# A helical minibinder against an immunity protein 30 domain

The surface that this binder covered was built mostly from helices, with short loops between them. It belonged to an immunity protein 30 domain-containing protein from Bacillota, and it included aromatic side chains bordered by acidic ones, a polar loop, and a pair of valines at the start of a helix bearing several basic residues.

Target sequence: MYEELDEYLLGVFTLDYWYDEGFSIARDMLEKFNNSDWAKLQTNVLSKPIDWQVRFAYCTDSGINDDVIINTLTLLSNIDNDELFETCVDSLRGIVSTNNIGLISDNLTIQRIEKLLPKCGVVTRKIFEDFIGKLQKMERNSSS

Starting minibinder, 79 residues: MSKEEKKKKLKELIEKLLDIVDELAEEAGDSEEVKSKSKKFRYKLKKDEFKPGVENIEEIKEFYSEMLEEMKEIVEEEK

Computed backbone of the complex, before any changes:
């Protein structure tokens, strides 16, 4: 399945197609991943083109393989591209929970959000603020 | 109304629409249909926020309110 997803995310299609149909198709492919597919993903994700990485980050969802996806999105969020970073944060805020919050790395993500907040629009600001608020709430509710 | 006031009102509208969508998504839990629609909603709204020539706040409100009503129906059916 990894090879099919890889080929699909490299495809040529419009942004309208992508978020009308394409991302759901890609998400459905992720739902079929076995352990070998996840291993291939983790080995190759940082070597993919930026557009591939944004599409991947956008099509992730909770309930598939949350720990691997969180680790992968965290790695992608370190890449110096604001669109990719925002997309990673948007997906992470929908996947993180009290059970997996410890997989989120240190406060470098928060520092980068703070640098971006003065320059972003309302939609992006709400994404960033929601993510920060969820992290703070989950840390207070953590058993540790 | 000045261009600055229209821009401020548009930002206030967008913020209200996003609050409603976030509440619906949280209420729906693990609904794949609501998750997909909310992702589409946010992406379209992000494009409209910066689109040149977006001058009619009421048209934006009507369009996105219809999308929210569709999502509300799905949330109620899944309860």
């Amino acid at each position: 399945m990894y090879e099919e997803l890889d080929e699909y995310l490299l495809g040529v299609f419009t942004l309208d197609y992508w978020y009308d149909e394409g991302f759901s198709i890609a998400r459905d492919m992720l739902e079929k991943f076995n352990n070998s597919d996840w291993a291939k993903l983790q080995t190759n994700v940082l070597s993919k083109p930026i557009d591939w990485q944004v599409r991947f980050a956008y099509c992730t969802d909770s309930g598939i393989n949350d720990d691997v996806i969180i680790n992968t999105l965290t790695l992608l969020s370190n890449i110096d591209n604001d669109e990719l970073f925002e997309t990673c944060v948007d997906s992470l805020r929908g996947i993180v929970s009290t059970n997996n919050i410890g997989l989120i790395s240190d406060n470098l993500t928060i520092q980068r959000i703070e640098k971006l907040l003065p320059k972003c629009g309302v939609v992006t600001r709400k994404i960033f603020e929601d993510f920060i608020g969820k992290l703070q709430k989950m840390e207070r509710n953590s058993s540790s | 109304m000045s261009k600055e006031e229209k821009k401020k009102k548009l930002k206030e509208l967008i913020e209200k629409l996003l609050d409603i969508v976030d509440e619906l998504a949280e209420e729906a839990g693990d609904s794949e249909e609501v998750k997909s629609k909310s992702k589409k909603f946010r992406y379209k709204l992000k494009k409209d926020e910066f689109k040149p020539g977006v001058e009619n706040i009421e048209e934006i409100k009507e369009f996105y309110s219809e999308m929210l009503e569709e999502m509300k129906e799905i949330v109620e059916e899944e309860k």

All structures and binding outcomes described here were computed predictions, not measurements. In each trial a script made several replacements in the parent, meaning the best design up to that point.

## The second helix and the target's valine pair

Trial 1 changed binder serine 36 to threonine and glutamate 49 to isoleucine, both in the second helix. Ser36 had rested on target Phe23 and hydrogen-bonded to target Arg27. Glu49 had lain against target Gly121 and Val122, hydrogen-bonding to the backbone of Val122 and Val123. The pair was predicted to impair binding severely, and the variant could not be placed reliably. A carboxylate suits the exposed backbone amides at the start of a helix, so losing it was a plausible cause, although the threonine may have contributed.

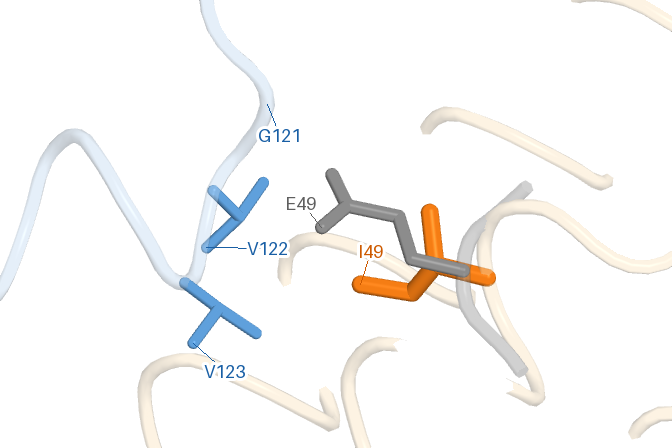
Glutamate 49 to isoleucine, overlaid on the parent's pose, with the old side chain gray, the new one orange, and target Gly121, Val122 and Val123 blue. Only one of the repeated predictions is pictured each time, with dashes for its possible hydrogen bonds; the text goes by what most predictions agree on, which may be fewer bonds.

In trial 2, binder lysine 40 went to histidine and glutamate 49 to serine. Lys40 had touched target Tyr19 and formed a salt bridge with target Asp20, while Glu49 had capped the helix bearing the valines. Predicted binding fell steeply, with no dependable arrangement of the complex. Serine was probably too short for the cap, and a mostly neutral histidine would make a poor salt bridge.

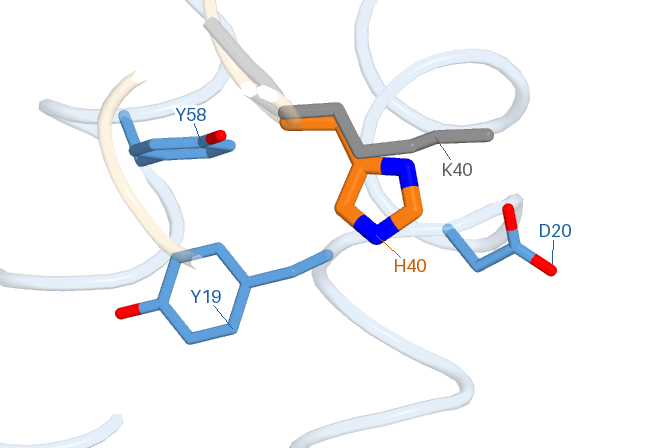
Lysine 40 to histidine, beside target Tyr19, Asp20 and Tyr58.

Trial 3 changed binder leucine 45 to lysine and glutamate 49 to phenylalanine. Both old residues had met the target's valine pair, with Leu45 against Val123. These replacements were predicted to impair binding greatly and left the binder's position uncertain. Lysine may have brought charge onto a nonpolar patch, while phenylalanine offered no oxygen to the backbone amides.

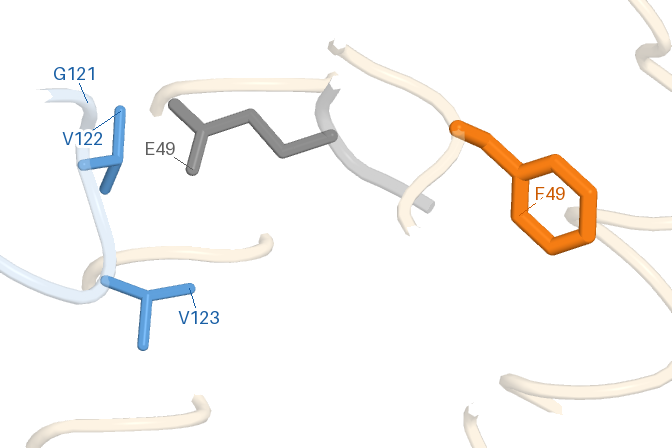
Glutamate 49 to phenylalanine, overlaid on the parent's pose near target Gly121, Val122 and Val123.

## The aromatic patch and contacts along both helices

Trial 4 took binder leucine 10 to tyrosine and tyrosine 43 to arginine. Leu10, in the first helix, had made no consistent target contact, whereas Tyr43 had leaned on target Tyr19. The change was predicted to impair binding, though less drastically than the earlier ones. Arg43 still met that ring, and Tyr10 found no lasting partner, so the contacts did not explain the loss.

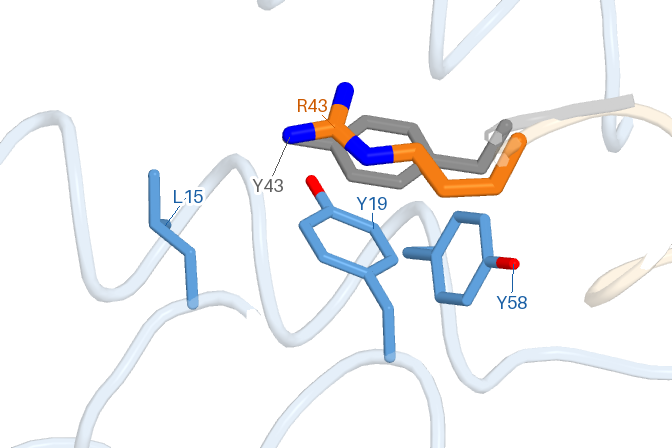
Tyrosine 43 to arginine, with target Leu15, Tyr19 and Tyr58.

In trial 5, binder isoleucine 14 went to methionine and aspartate 30 to methionine. Ile14 had touched target Val122 from the first helix, and Asp30 had sat in a loop without a regular target partner. A large impairment of binding was predicted, and no trustworthy pose emerged. Altered packing or loop shape might have been responsible, but the cause remained unclear.

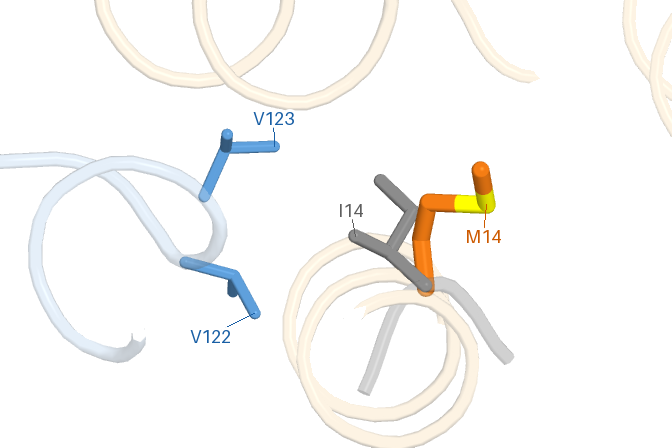
Isoleucine 14 to methionine, overlaid on the parent's pose beside target Val122 and Val123.

Trial 6 changed lysine 39 to leucine and lysine 46 to methionine in the binder's second helix. Lys39 had lain against target Phe23 and Tyr58 and hydrogen-bonded to the backbone of target Tyr58 and Thr60. Lys46 had paired with target Glu86 and touched target Val123. Modelled binding was badly impaired, with no convincing placement. Both replacements kept hydrocarbon but removed an amino group, suggesting that at least one charged tip mattered.

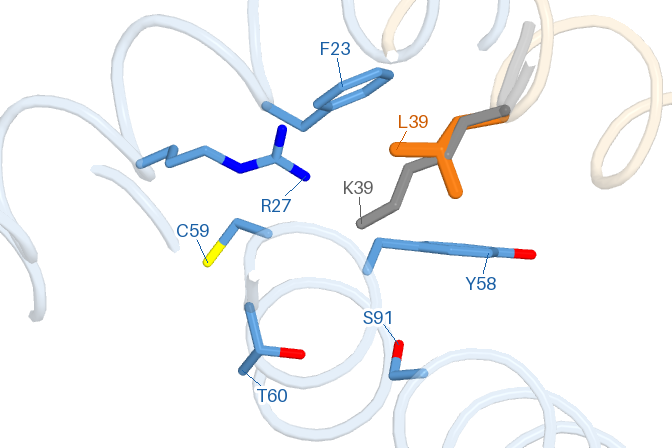
Lysine 39 to leucine, among target Phe23, Tyr58, Thr60 and Ser91.

Trial 7 converted binder lysine 40 to glutamate and tyrosine 43 to aspartate. Both had contacted target Tyr19, and the lysine had also bridged to target Asp20. The result was predicted to impair binding sharply, and its docking was unresolved. The new carboxylates were probably repelled by target Asp16 and Asp20.

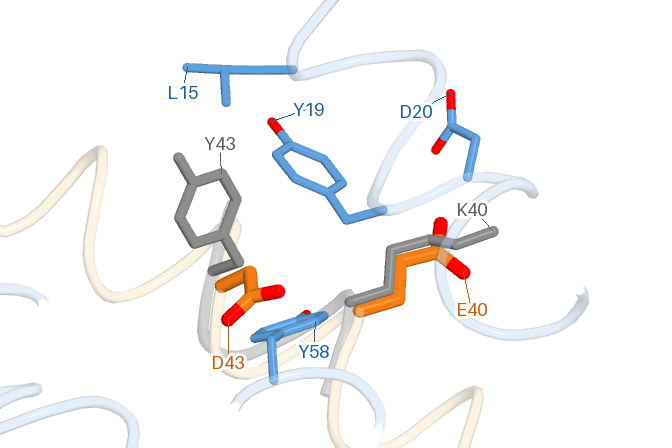
Lysine 40 to glutamate and tyrosine 43 to aspartate, overlaid on the parent's pose near target Tyr19 and Asp20.

Trial 8 changed binder lysine 35 to glutamine and glutamate 49 to tyrosine. Lys35 had reached from the second helix to the target's polar loop, forming a salt bridge with Asp61 and a hydrogen bond with Ser62. Glu49 had held the backbone of the target valines. Computed binding dropped far below the parent's, without a reliable pose. The missing helix cap was again a suspect, but the two effects could not be separated.

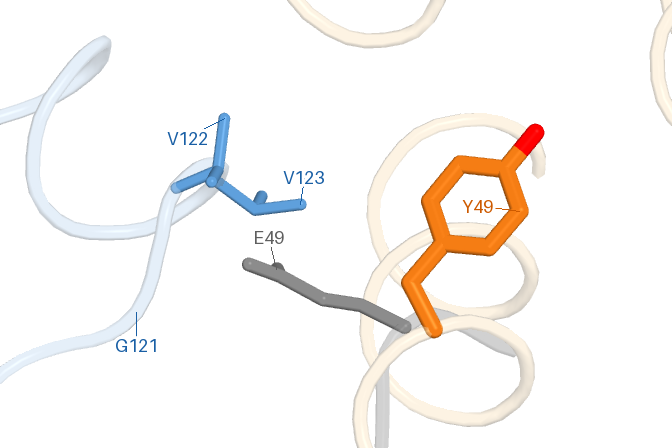
Glutamate 49 to tyrosine, next to target Gly121, Val122 and Val123.

Trial 9 took binder serine 36 to glutamate, tyrosine 43 to arginine and glutamate 49 to tyrosine. On the target, the serine had met Phe23 and Arg27, the tyrosine Tyr19, and the glutamate the valine backbone. Together they were predicted to impair binding heavily, leaving no credible contacts to inspect. Disturbing sites all along one helix may have removed too much of its support.

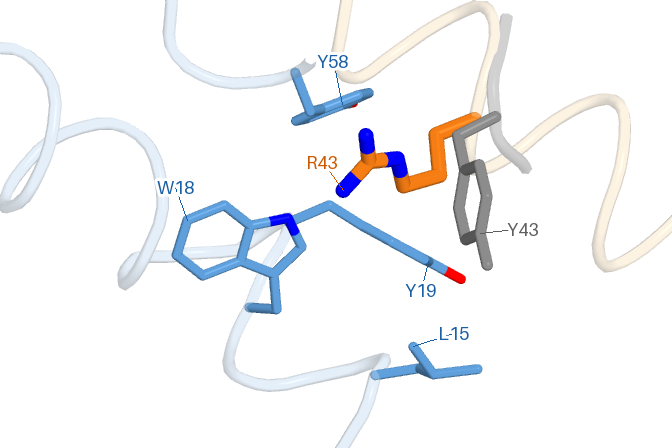
Tyrosine 43 to arginine, overlaid on the parent's pose by target Leu15, Trp18, Tyr19 and Tyr58.

In trial 10, binder aspartate 19 went to tyrosine and glutamate 49 to lysine. Asp19 had formed a salt bridge from the first helix to target Lys126, a turn beyond the valines that Glu49 capped. The prediction was for much poorer binding and an ill-defined complex. Tyrosine could not keep the salt bridge, and lysine was probably unwelcome at the partially positive start of a helix.

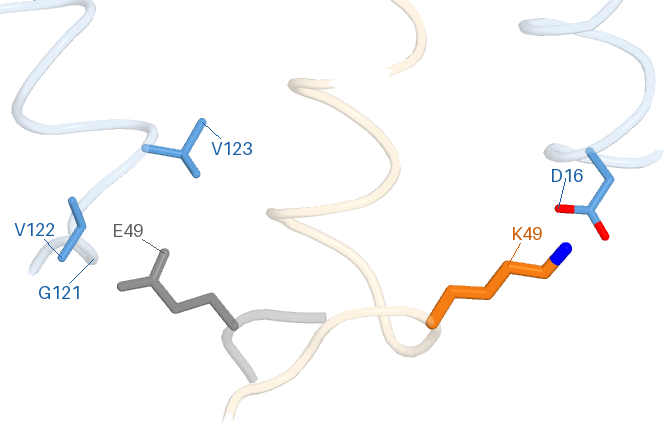
Glutamate 49 to lysine, overlaid on the parent's pose with target Gly121, Val122 and Val123.

Trial 11 changed lysine 40 to leucine and arginine 42 to valine in the binder's second helix. Lys40 had engaged target Tyr19 and Asp20, while Arg42 had stood near the similarly charged target Arg93. This pair was predicted to impair binding. Leu40 kept only the tyrosine contact, Val42 merely grazed target Val123 and Ile127, and binder Lys47 lost its salt bridge to target Asp16. The lost charge pairs may have outweighed any relief from repulsion.

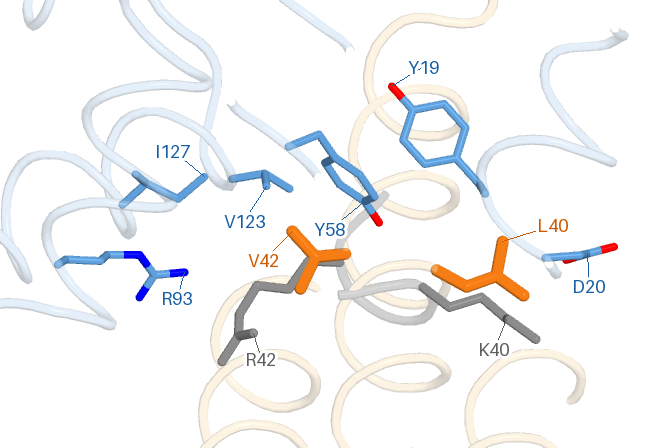
Lysine 40 to leucine and arginine 42 to valine, with target Tyr19, Asp20, Arg93, Val123 and Ile127.

## Around the valine pair and the central lysine

Trial 12 took binder isoleucine 14 to methionine, glutamate 15 to phenylalanine and leucine 45 to tyrosine. Ile14 and Leu45 had touched target Val122 and Val123 respectively, and Glu15 had bridged to target Arg125 while resting on Lys126. Predicted binding suffered greatly, and the binder found no settled position. Crowding around the valines and loss of the salt bridge were both possible causes.

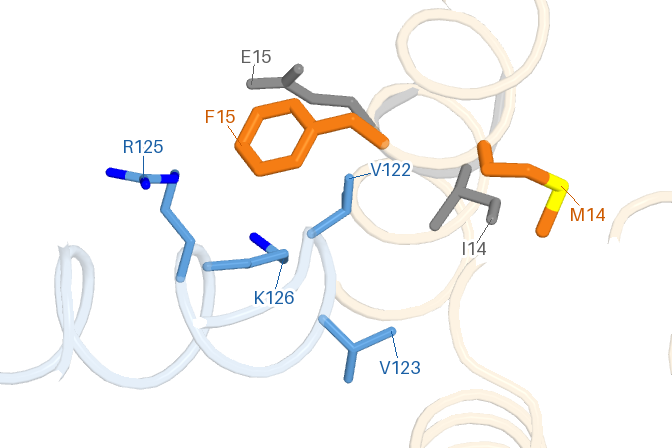
Glutamate 15 to phenylalanine and isoleucine 14 to methionine, beside target Val122, Val123, Arg125 and Lys126.

Trial 13 changed binder lysine 39 to arginine and glutamate 49 to aspartate. Both had bonded to target backbone, the lysine at Tyr58 and Thr60 and the glutamate at the valines. Although the charges were preserved, the replacements were predicted to impair binding severely, with no secure pose. Backbone partners have little freedom to move, so side-chain length and shape probably mattered at one or both sites.

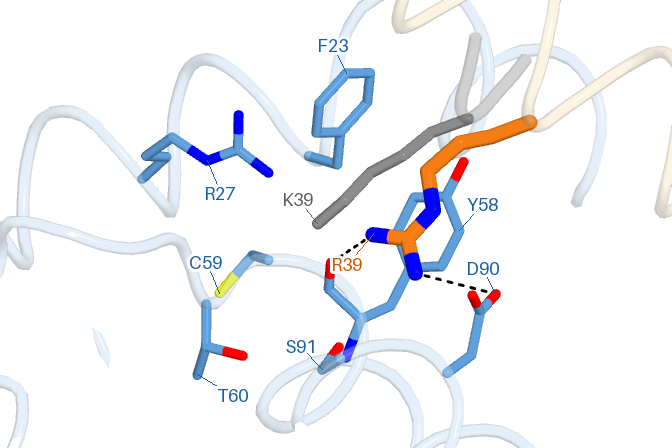
Lysine 39 to arginine, among target Phe23, Tyr58, Thr60, Asp90 and Ser91.

In trial 14, binder lysine 11 went to valine, leucine 18 to aspartate and lysine 46 to histidine. From the first helix, Lys11 had touched target Val122, and Leu18 had covered both target valines and Lys126. Lys46 had met target Glu86 and Val123. A major impairment of binding was computed, and the pose was uncertain. Burying aspartate against the valines seemed costly, though losing the salt bridge to Glu86 could also have counted.

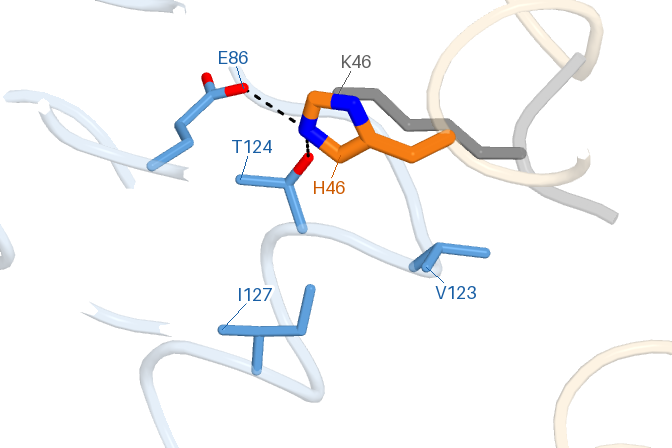
Lysine 46 to histidine, near target Glu86, Val123, Thr124 and Ile127.

## The two ends of the second helix

Trial 15 changed binder glutamate 32 to lysine, serine 36 to isoleucine and lysine 40 to glutamine. Glu32 had sat near another acid, target Glu31. Ser36 had contacted target Phe23 and Arg27, and Lys40 target Tyr19 and Asp20. The combination was predicted to improve binding, and all three replacements passed into the new parent.

Lys32 formed salt bridges with target Asp28 and Glu31, although it also lay against the positive target Arg27. Ile36 covered target Phe23 and Ser24, while Gln40 touched the same ring and hydrogen-bonded to the backbone of target Asp20. Binder Tyr43 gained a hydrogen bond to target Asp16, and binder Phe50 left target Gly121. Turning repulsion into attraction and adding nonpolar contact probably helped, but no single replacement could be credited.

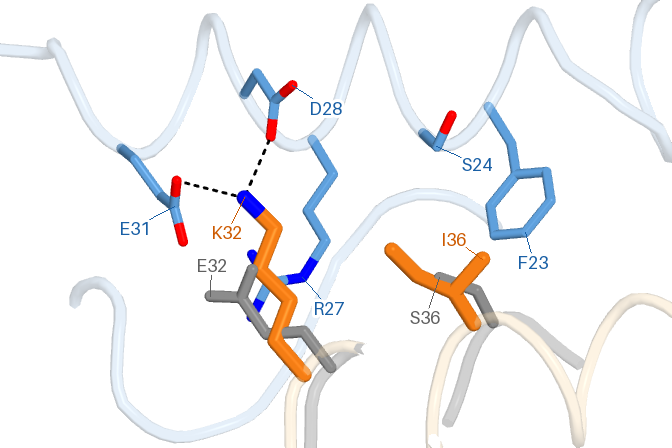
Glutamate 32 to lysine and serine 36 to isoleucine, facing target Phe23, Ser24, Arg27, Asp28 and Glu31.

Trial 16 took binder arginine 42 to leucine and glutamate 49 to tyrosine. In this parent, Arg42 had been near target Arg93, and Glu49 had touched target Gly121 and Val122, bonding to the latter's backbone. The pair was predicted to impair binding by a wide margin and was not kept.

Leu42 only brushed target Asp90, Arg93 and Val123, and Tyr49 rested on target Val122 without the hydrogen bond. Binder Glu15 traded its bridge to target Arg125 for contact with Val122, binder Lys39 exchanged the backbone of target Thr60 for Ser91, and binder Asp22 paired with target Lys126. The lost cap was a likely cause, consistent with every earlier variant at position 49, though that position was never changed alone.

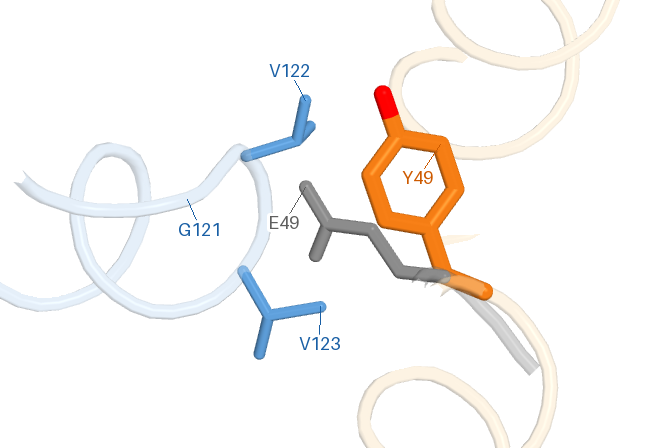
Glutamate 49 to tyrosine, shown with target Gly121, Val122 and Val123.

## The polar loop and the first helix

Trial 17 changed binder aspartate 22 to leucine and lysine 35 to glutamine. Asp22, in the first helix, had scarcely reached target Arg93, while Lys35 had engaged target Asp61 and Ser62. Predicted binding improved, and this variant became the parent.

Leu22 settled against target Ile127 and Asp130. Gln35 stayed against target Asp61 and hydrogen-bonded to target Arg27 and Ser62, including the serine's backbone. Elsewhere, binder Glu26 gained a salt bridge to target Lys134, binder Asp30 bonded to target Ser62, and binder Glu15 gained contact with target Val122 as binder Ile14 lost it. The charges of binder Lys32 and target Arg27 also moved apart. Added nonpolar contact and a richer hydrogen-bond network could each have helped. The glutamine's acceptance here pointed toward Tyr49 as the problem in trial 8, although the parents differed.

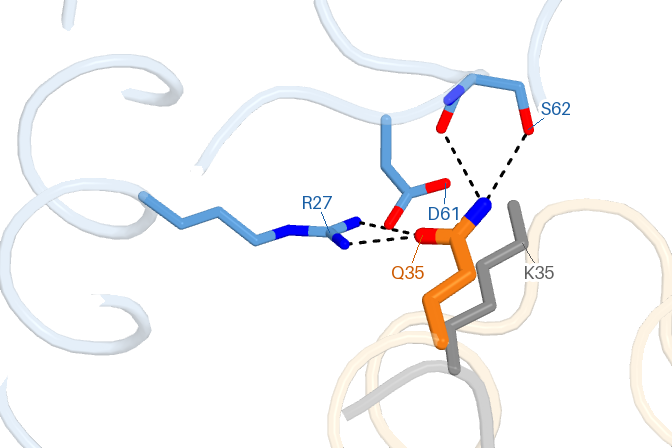
Lysine 35 to glutamine, beside target Arg27, Asp61 and Ser62.

In trial 18, lysine 11 went to isoleucine and glutamate 26 to aspartate in the binder's first helix. Lys11 had touched target Val122, and Glu26 had bridged to target Lys134. These replacements were predicted to improve binding, and both were kept. Ile11 retained the valine contact, Asp26 paired with both target Arg93 and Lys134 despite lying near target Asp130, and binder Leu22 gained contact with that arginine. The shorter acid may have fitted better between the basic groups, and isoleucine may have suited the valine better, but their shares were unresolved.

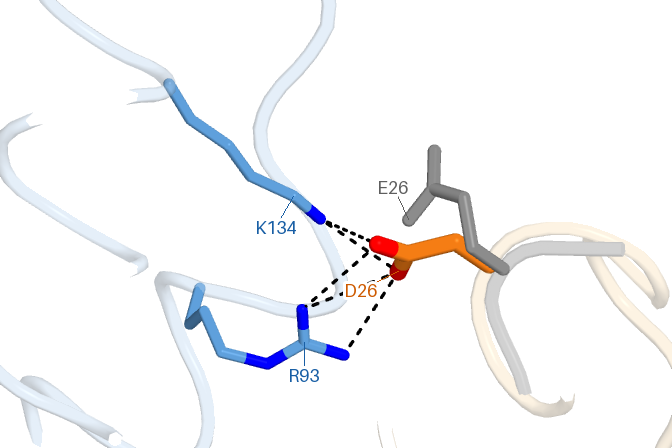
Glutamate 26 to aspartate, with target Arg93 and Lys134.

## The whole interface

The best design came from trial 18 and was predicted to bind far better than the start. Its new residues were Ile11, Leu22, Asp26, Lys32, Gln35, Ile36 and Gln40.

Final sequence: MSKEEKKKKLIELIEKLLDIVLELADEAGDSKEVQIKSKQFRYKLKKDEFKPGVENIEEIKEFYSEMLEEMKEIVEEEK

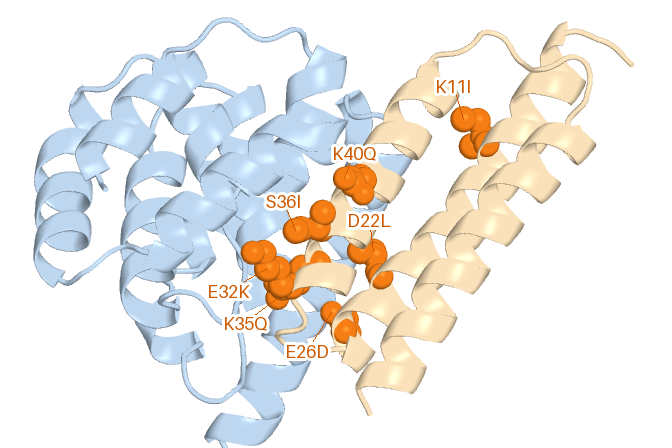
The whole final complex, with the target pale blue, the binder pale orange, and side chains that differ from the start as orange spheres.

The predictions favored a binder that satisfied the target's backbone, with glutamate at position 49 capping target Val122 and Val123 and lysine at 39 reaching target Tyr58 and Thr60. They favored aliphatic side chains at binder positions 11, 14 and 18 around the valines, at 22 against target Arg93 and Asp130, and at 36 on target Phe23, along with tyrosine at 43 on target Tyr19. Glutamines at binder positions 35 and 40 supplied hydrogen bonds. The preferred charges matched their surroundings, with binder acids at 19 and 26 facing target Lys126, Arg93 and Lys134, and binder bases at 32, 42, 44 and 47 facing target acids.

The predictions disfavored variants that replaced binder Glu49 or Lys39, even with the same charge, that put charge in place of binder Leu18 or Leu45, or that set acids at binder positions 40 and 43. Because every trial combined replacements, these preferences were firmer for the combinations than for any one position.